Designing a nanobody against methylated-DNA--protein-cysteine methyltransferase

How does a binder cover a greasy patch that has charged and polar groups all around it? On methylated-DNA--protein-cysteine methyltransferase, the site considered here combines a nonpolar loop and nearby helices with acidic side chains and exposed backbone. Burying nonpolar surface is generally favorable, but taking water away from a polar group has a cost.

The target sequence is: MYYAIFESPIGPILLAGDEEGLKYVNFMKGKKKIEVPDSWVENEEFFREASRQLEAYFAGELKSFDVKLAPEGTEFQKSVWNALKEIPYGETRTYGEIAKNIGNPKASRAVGLANNRNPIAIIVPCHRVIGANGKLTGYASGLDIKEFLLKLEGSC

The starting nanobody is: QVQLQESGGGLVQAGGSLRLSCATSTHISDLSAVAWFRQAPGKEREFVAVLYIVTDTTDYANSVKNRFTISRDNAKNTVYLQMNSLKPEDTAVYYCAAGTGPYTAKKARGIDNWGQGTQVTVSS

The two are predicted to dock like this:
Amino acid sequence: MYYAIFESPIGPILLAGDEEGLKYVNFMKGKKKIEVPDSWVENEEFFREASRQLEAYFAGELKSFDVKLAPEGTEFQKSVWNALKEIPYGETRTYGEIAKNIGNPKASRAVGLANNRNPIAIIVPCHRVIGANGKLTGYASGLDIKEFLLKLEGSC
Amino acid sequence: QVQLQESGGGLVQAGGSLRLSCATSTHISDLSAVAWFRQAPGKEREFVAVLYIVTDTTDYANSVKNRFTISRDNAKNTVYLQMNSLKPEDTAVYYCAAGTGPYTAKKARGIDNWGQGTQVTVSS
């Protein structure tokens, strides 16, 4: 496993992955903070393209990512995360809308749990999912980050 | 553009304390980060401390860790650097910088918004 620290305008972001693809984009904050294992090898060059795209995203210049992803999870989690990737920049969806999209319209709570377990922040846009009443709810790295990302995208 | 004004520098004996202020022309909540850098004579500007506004997190250079504390007062649009246990090697011009672009608040290259600097001199 390779890793690098991407320095963003709002703080350090851990990038981690291997030849299968990117596995983690982690804000290194709160309960979901990843402690980097000693077995992981720092390699900034491996993440040069992902870092370039993240720089452009934070600059408001990139609206769609093209990065090979390899998140680990259950088949249900992966179905949720794949549905999240289809939410366009500057748009939001409700948890219920995602549940319908994956063919399980009664699974809004389970979708919320899977959304919270997203290992690849920003690129898998879990921040674009909101409550049915339009309120910002549940974000693994904190609601201040969710609000910042939505403002950057022009959706709030 | 964000305008930055440092104050609070001066002469202090080793082991003493100073608090630097950085007044900003805009609300601190509109910034992504505010950082302090310093430059000793004949040296490049070096990172000292950063306050990331959105995440409300801080980071410090190893040389000042546990001695310096960065903080803010939103009502006064001011960021502070509390410097304790000062050493002669802390002698430098101290600059505040604001991160409004997509770039690292820890590297001087790429930062567009600097204050004029305030001199800190620590005598032995």

Residues are numbered sequentially along each chain, not by an antibody convention. All structures and outcomes here are computed, and none has been checked by experiment. Each mutant is built from the running best, initially the starting nanobody, and compared with it.

What does Tyr52Asp do in CDR2? The mutant is predicted to bind worse. The tyrosine lies against the target's Ile10, Gly11 and Pro12 and hydrogen bonds to its Glu7, whereas aspartate yields no reliable binding arrangement. Losing the ring and bringing negative charge near Glu7 are both plausible causes.

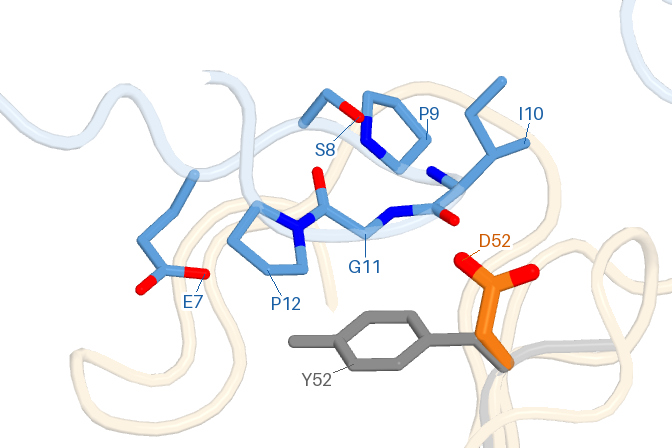
Tyr52Asp is overlaid on the earlier pose beside target residues Glu7 to Pro12, with the old side chain gray, the new one orange and the target blue. Dashes in these pictures mark polar contacts in a single prediction; the description keeps to bonds found in a majority of the models.

How does Thr55Ala fare? It underperforms in silico. This CDR2 threonine touches the target's Ile10, Lys29 and Ile145, hydrogen bonding to the Ile10 backbone and, through its own backbone, to Lys29. With alanine the nanobody cannot be placed confidently, perhaps because both the hydroxyl and some packing surface are gone.

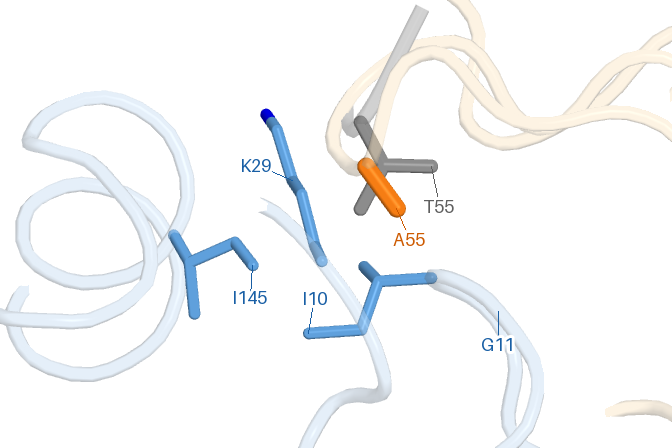
Thr55Ala is shown with target residues Ile10, Gly11, Lys29 and Ile145.

What follows from Tyr52Phe + Gly101Arg? Predicted binding is worse. Phenylalanine lacks the hydroxyl that bonds to target Glu7, while arginine adds bulk and charge where a CDR3 glycine only grazes target Pro9. The modelled complex is uncertain, and neither mutation can be blamed alone.

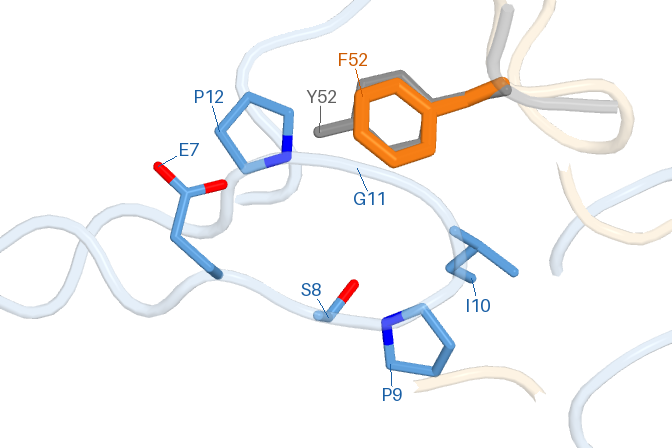
Tyr52Phe appears beside target residues Glu7 to Pro12.

What about Tyr52Ser? This mutant underperforms in silico, so the starting nanobody remains the running best. Serine keeps a hydroxyl but is probably too short to cover the target's Ile10, Gly11 and Pro12 as the ring does. No dependable pose emerges.

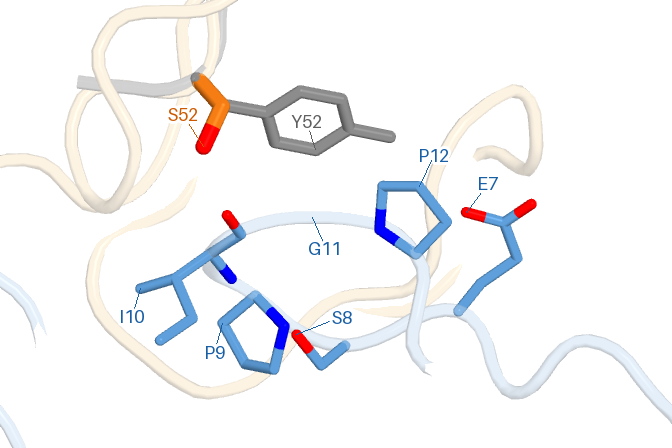
Tyr52Ser is overlaid on the earlier pose near target residues Glu7 to Pro12.

What happens with Tyr103Arg in CDR3? It is predicted to bind far better and becomes the running best. The tyrosine only brushes target Pro9, but arginine forms a salt bridge with target Glu55, the likely source of the gain. Elsewhere, binder Tyr52 loses its hydrogen bond to target Glu7, and binder Asp59 comes close to that like-charged residue, so a design can improve overall despite local costs.

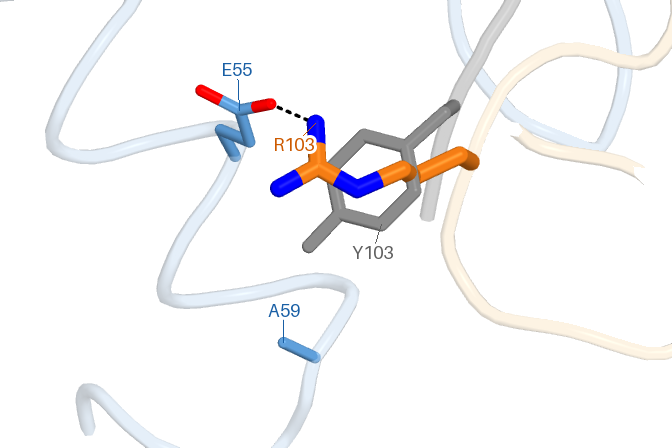
Tyr103Arg is shown with target residues Glu55 and Ala59.

How does the neighboring mutation Thr104Leu compare? It underperforms in silico by a wide margin. Threonine rests against target Glu7, while leucine hardly reaches the target's Ser8 and Pro9. Binder Ser32 and Arg103 gain packing and binder Asp59 is no longer close to Glu7, but binder Thr55 loses its hydrogen bond to the target's Ile10 backbone. The larger side chain may shift the whole interface.

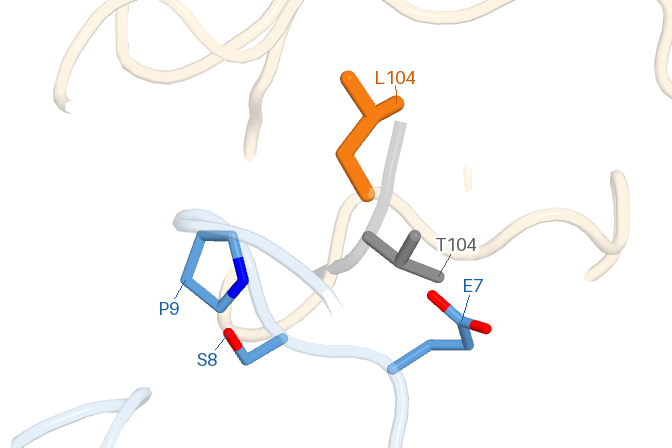
Thr104Leu appears beside target residues Glu7, Ser8 and Pro9.

What is the effect of Ser32Thr + Tyr52Phe? The pair outperforms the running best in silico and is carried forward. In CDR1, serine skims the target's Pro9 and Phe148, whereas threonine, with its extra methyl, settles against Pro9 and Ile10. Phenylalanine keeps the tyrosine's contacts with the target's Pro9, Ile10 and Gly11. The tyrosine hydroxyl may be dispensable because its bond to target Glu7 is already gone, but the two contributions cannot be separated.

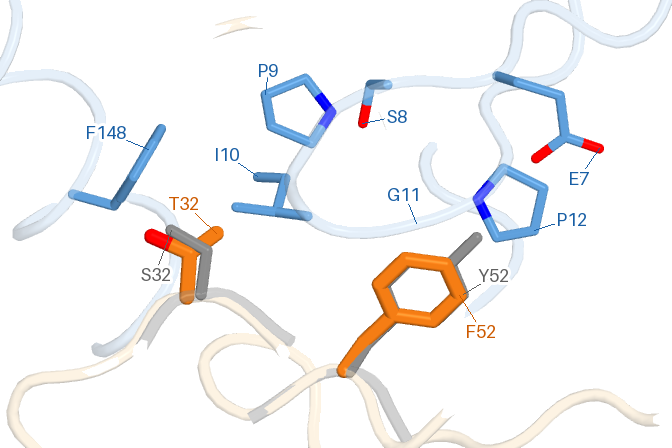
Ser32Thr + Tyr52Phe is shown with target residues Glu7 to Pro12 and Phe148.

What comes of Val54Met + Lys106Arg? The mutant is predicted to bind far worse. The CDR2 valine nestles among the target's Ile10, Asp144, Ile145 and Phe148, and the CDR3 lysine forms a salt bridge with target Glu7. Although nonpolar character and positive charge are preserved, no convincing complex results, which suggests that shape matters at one or both positions.

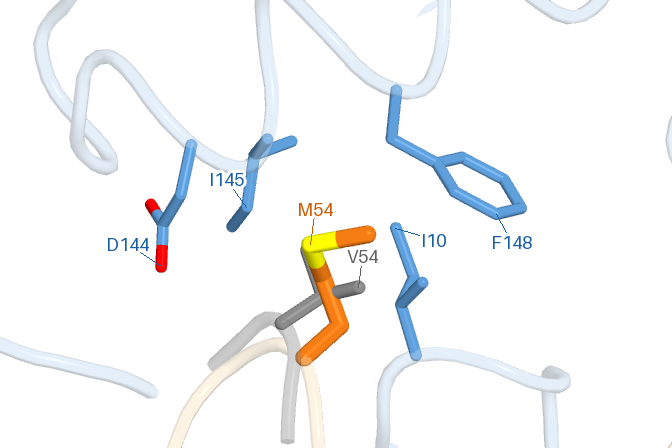
Val54Met appears among target residues Ile10, Asp144, Ile145 and Phe148.

How does Thr104Leu behave in the current running best? Predicted binding is much worse. Leucine trades threonine's contact with target Glu7 for one with target Ser8. Binder Thr32 also loses its packing against target Ile10, and binder Lys106 its packing against Glu7, so the disturbance appears to spread beyond the mutated residue.

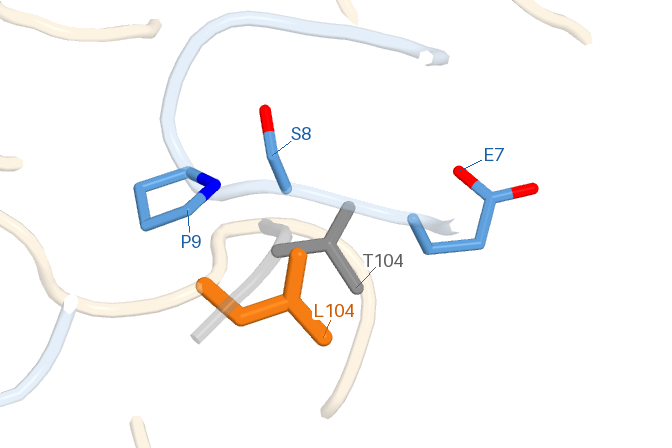
Thr104Leu is drawn with target residues Glu7, Ser8 and Pro9.

What does Thr32Tyr + Thr104Pro bring? It strongly underperforms in silico. At position 32, tyrosine contacts the target's Pro9 and Phe148 instead of Pro9 and Ile10. At 104, proline keeps only a faint contact with target Glu7, and binder Lys106 stops packing there. A looser fit around Glu7 echoes the leucine mutants, though either mutation could be responsible.

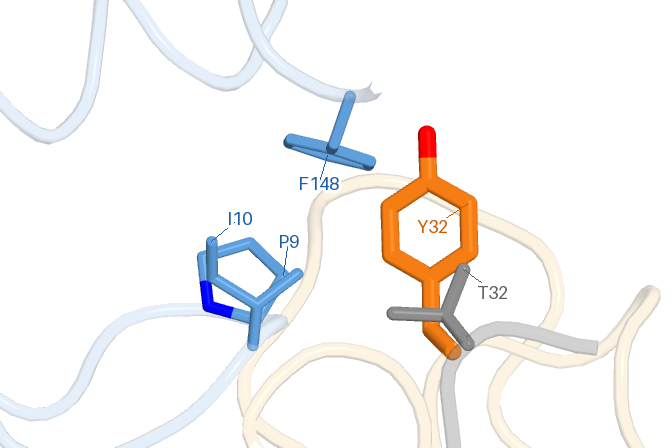
Thr32Tyr is shown with target residues Pro9, Ile10 and Phe148.

How does Phe52Ala + Pro102Ala turn out? This pair is predicted to bind far worse. It removes the ring covering the target's Pro9, Ile10 and Gly11, along with a CDR3 proline resting on target Ala59, and the nanobody has no trustworthy placement. The earlier mutants at position 52 make the lost ring the likelier cause.

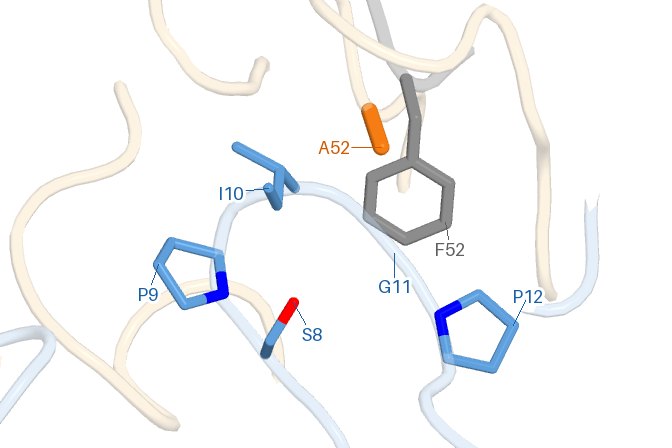
Phe52Ala appears beside target residues Ser8 to Pro12.

And Phe52Val + Thr55Ile? It underperforms heavily in silico. Valine offers less surface to the target's Pro9, Ile10 and Gly11, and isoleucine keeps threonine's branching but has no hydroxyl for the Ile10 backbone. The pose is uncertain, and either loss could explain the result.

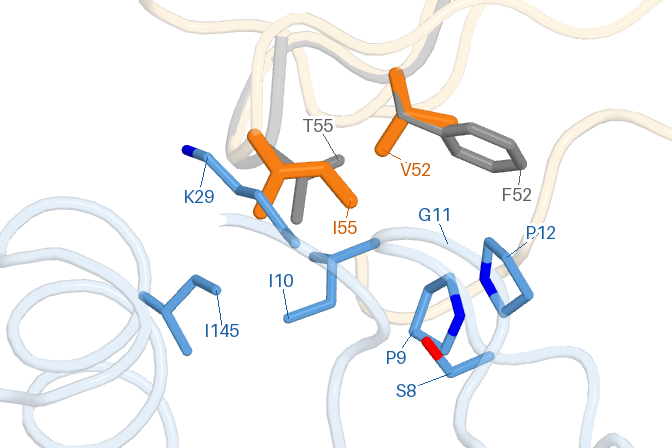
Phe52Val + Thr55Ile is overlaid on the earlier pose with target residues Ser8 to Pro12, Lys29 and Ile145.

What happens with Pro102Ala + Arg109Ser, both in CDR3? The mutant outperforms the running best in silico and replaces it. Where proline presses on target Ala59, alanine only lightly touches the target's Pro9, Phe58 and Ala59. Neither residue at 109 makes a lasting target contact, and binder Thr32 loses its packing against target Ile10. These contacts do not explain the gain.

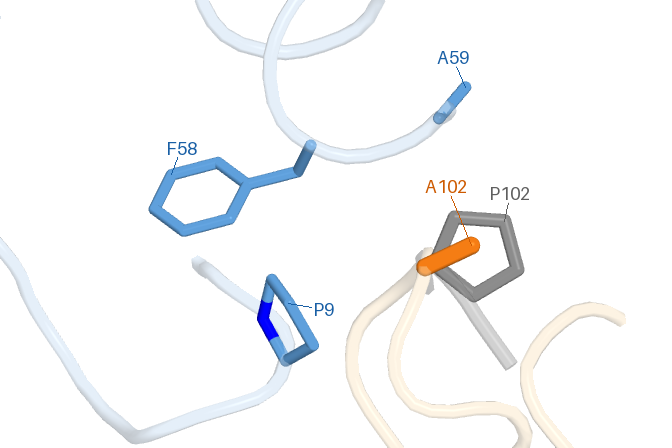
Pro102Ala is shown with target residues Pro9, Phe58 and Ala59.

What does Phe52Val do by itself? It is predicted to bind much worse. Without the ring over the target's Pro9, Ile10 and Gly11, no reliable complex is found. Because this mutation stands alone, it suggests that being nonpolar is not enough here and that a broad, flat side chain matters.

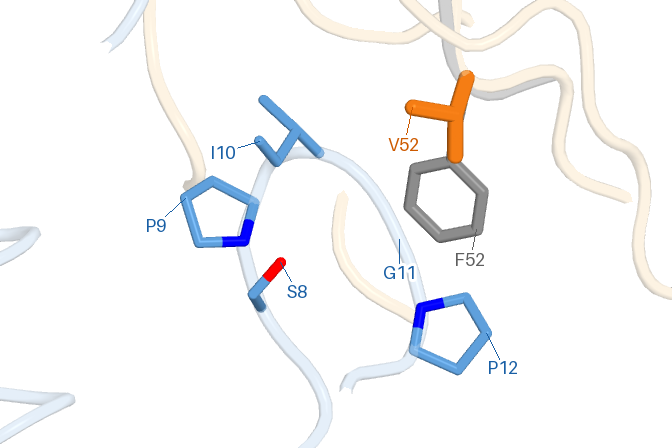
Phe52Val is overlaid on the earlier pose beside target residues Ser8 to Pro12.

How does Ala33Leu + Val54Ile compare? It underperforms markedly in silico. In CDR1, leucine grazes target Pro9 just as alanine does, and isoleucine keeps valine's contacts with the target's Ile10, Asp144, Ile145 and Phe148. Yet binder Thr104 and Lys106 both lose their packing against target Glu7. Added bulk at either position may displace CDR3.

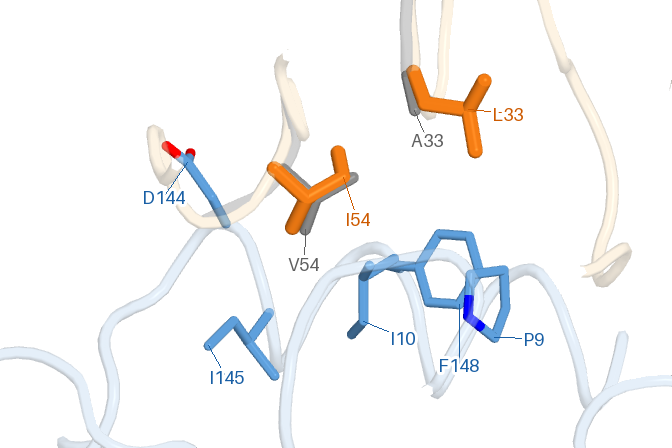
Ala33Leu + Val54Ile appears with target residues Pro9, Ile10, Asp144, Ile145 and Phe148.

The best design overall carries Ser32Thr + Tyr52Phe + Pro102Ala + Tyr103Arg + Arg109Ser. It has a confidently modelled interface and is predicted to bind far better than the starting nanobody.

Its sequence is: QVQLQESGGGLVQAGGSLRLSCATSTHISDLTAVAWFRQAPGKEREFVAVLFIVTDTTDYANSVKNRFTISRDNAKNTVYLQMNSLKPEDTAVYYCAAGTGARTAKKASGIDNWGQGTQVTVSS

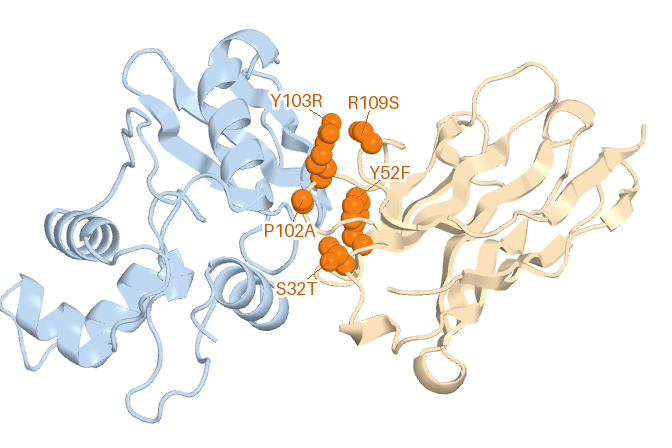
The final complex shows the target in pale blue and the binder in pale orange, with side chains that differ from the start as orange spheres.

For this target, the predictions favor an aromatic ring at binder position 52, lying over the target's Pro9, Ile10 and Gly11. Beside it, a compact valine at 54 fits among the target's Ile10, Ile145 and Phe148, and threonine at 55 hydrogen bonds to the Ile10 backbone. Threonine at 32 adds packing on the target's Pro9 and Phe148, although it is never tested alone.

Along the acidic edge, the predictions favor binder Thr104 and Lys106 against target Glu7, with the lysine supplying a salt bridge. Arginine at 103 gives the largest predicted gain, though its salt bridge to target Glu55 is not among the final design's main contacts. The changes to avoid are small side chains at 52, loss of the hydroxyl at 55, leucine at 104, and combinations that enlarge residue 54 or loosen CDR3's packing against target Glu7.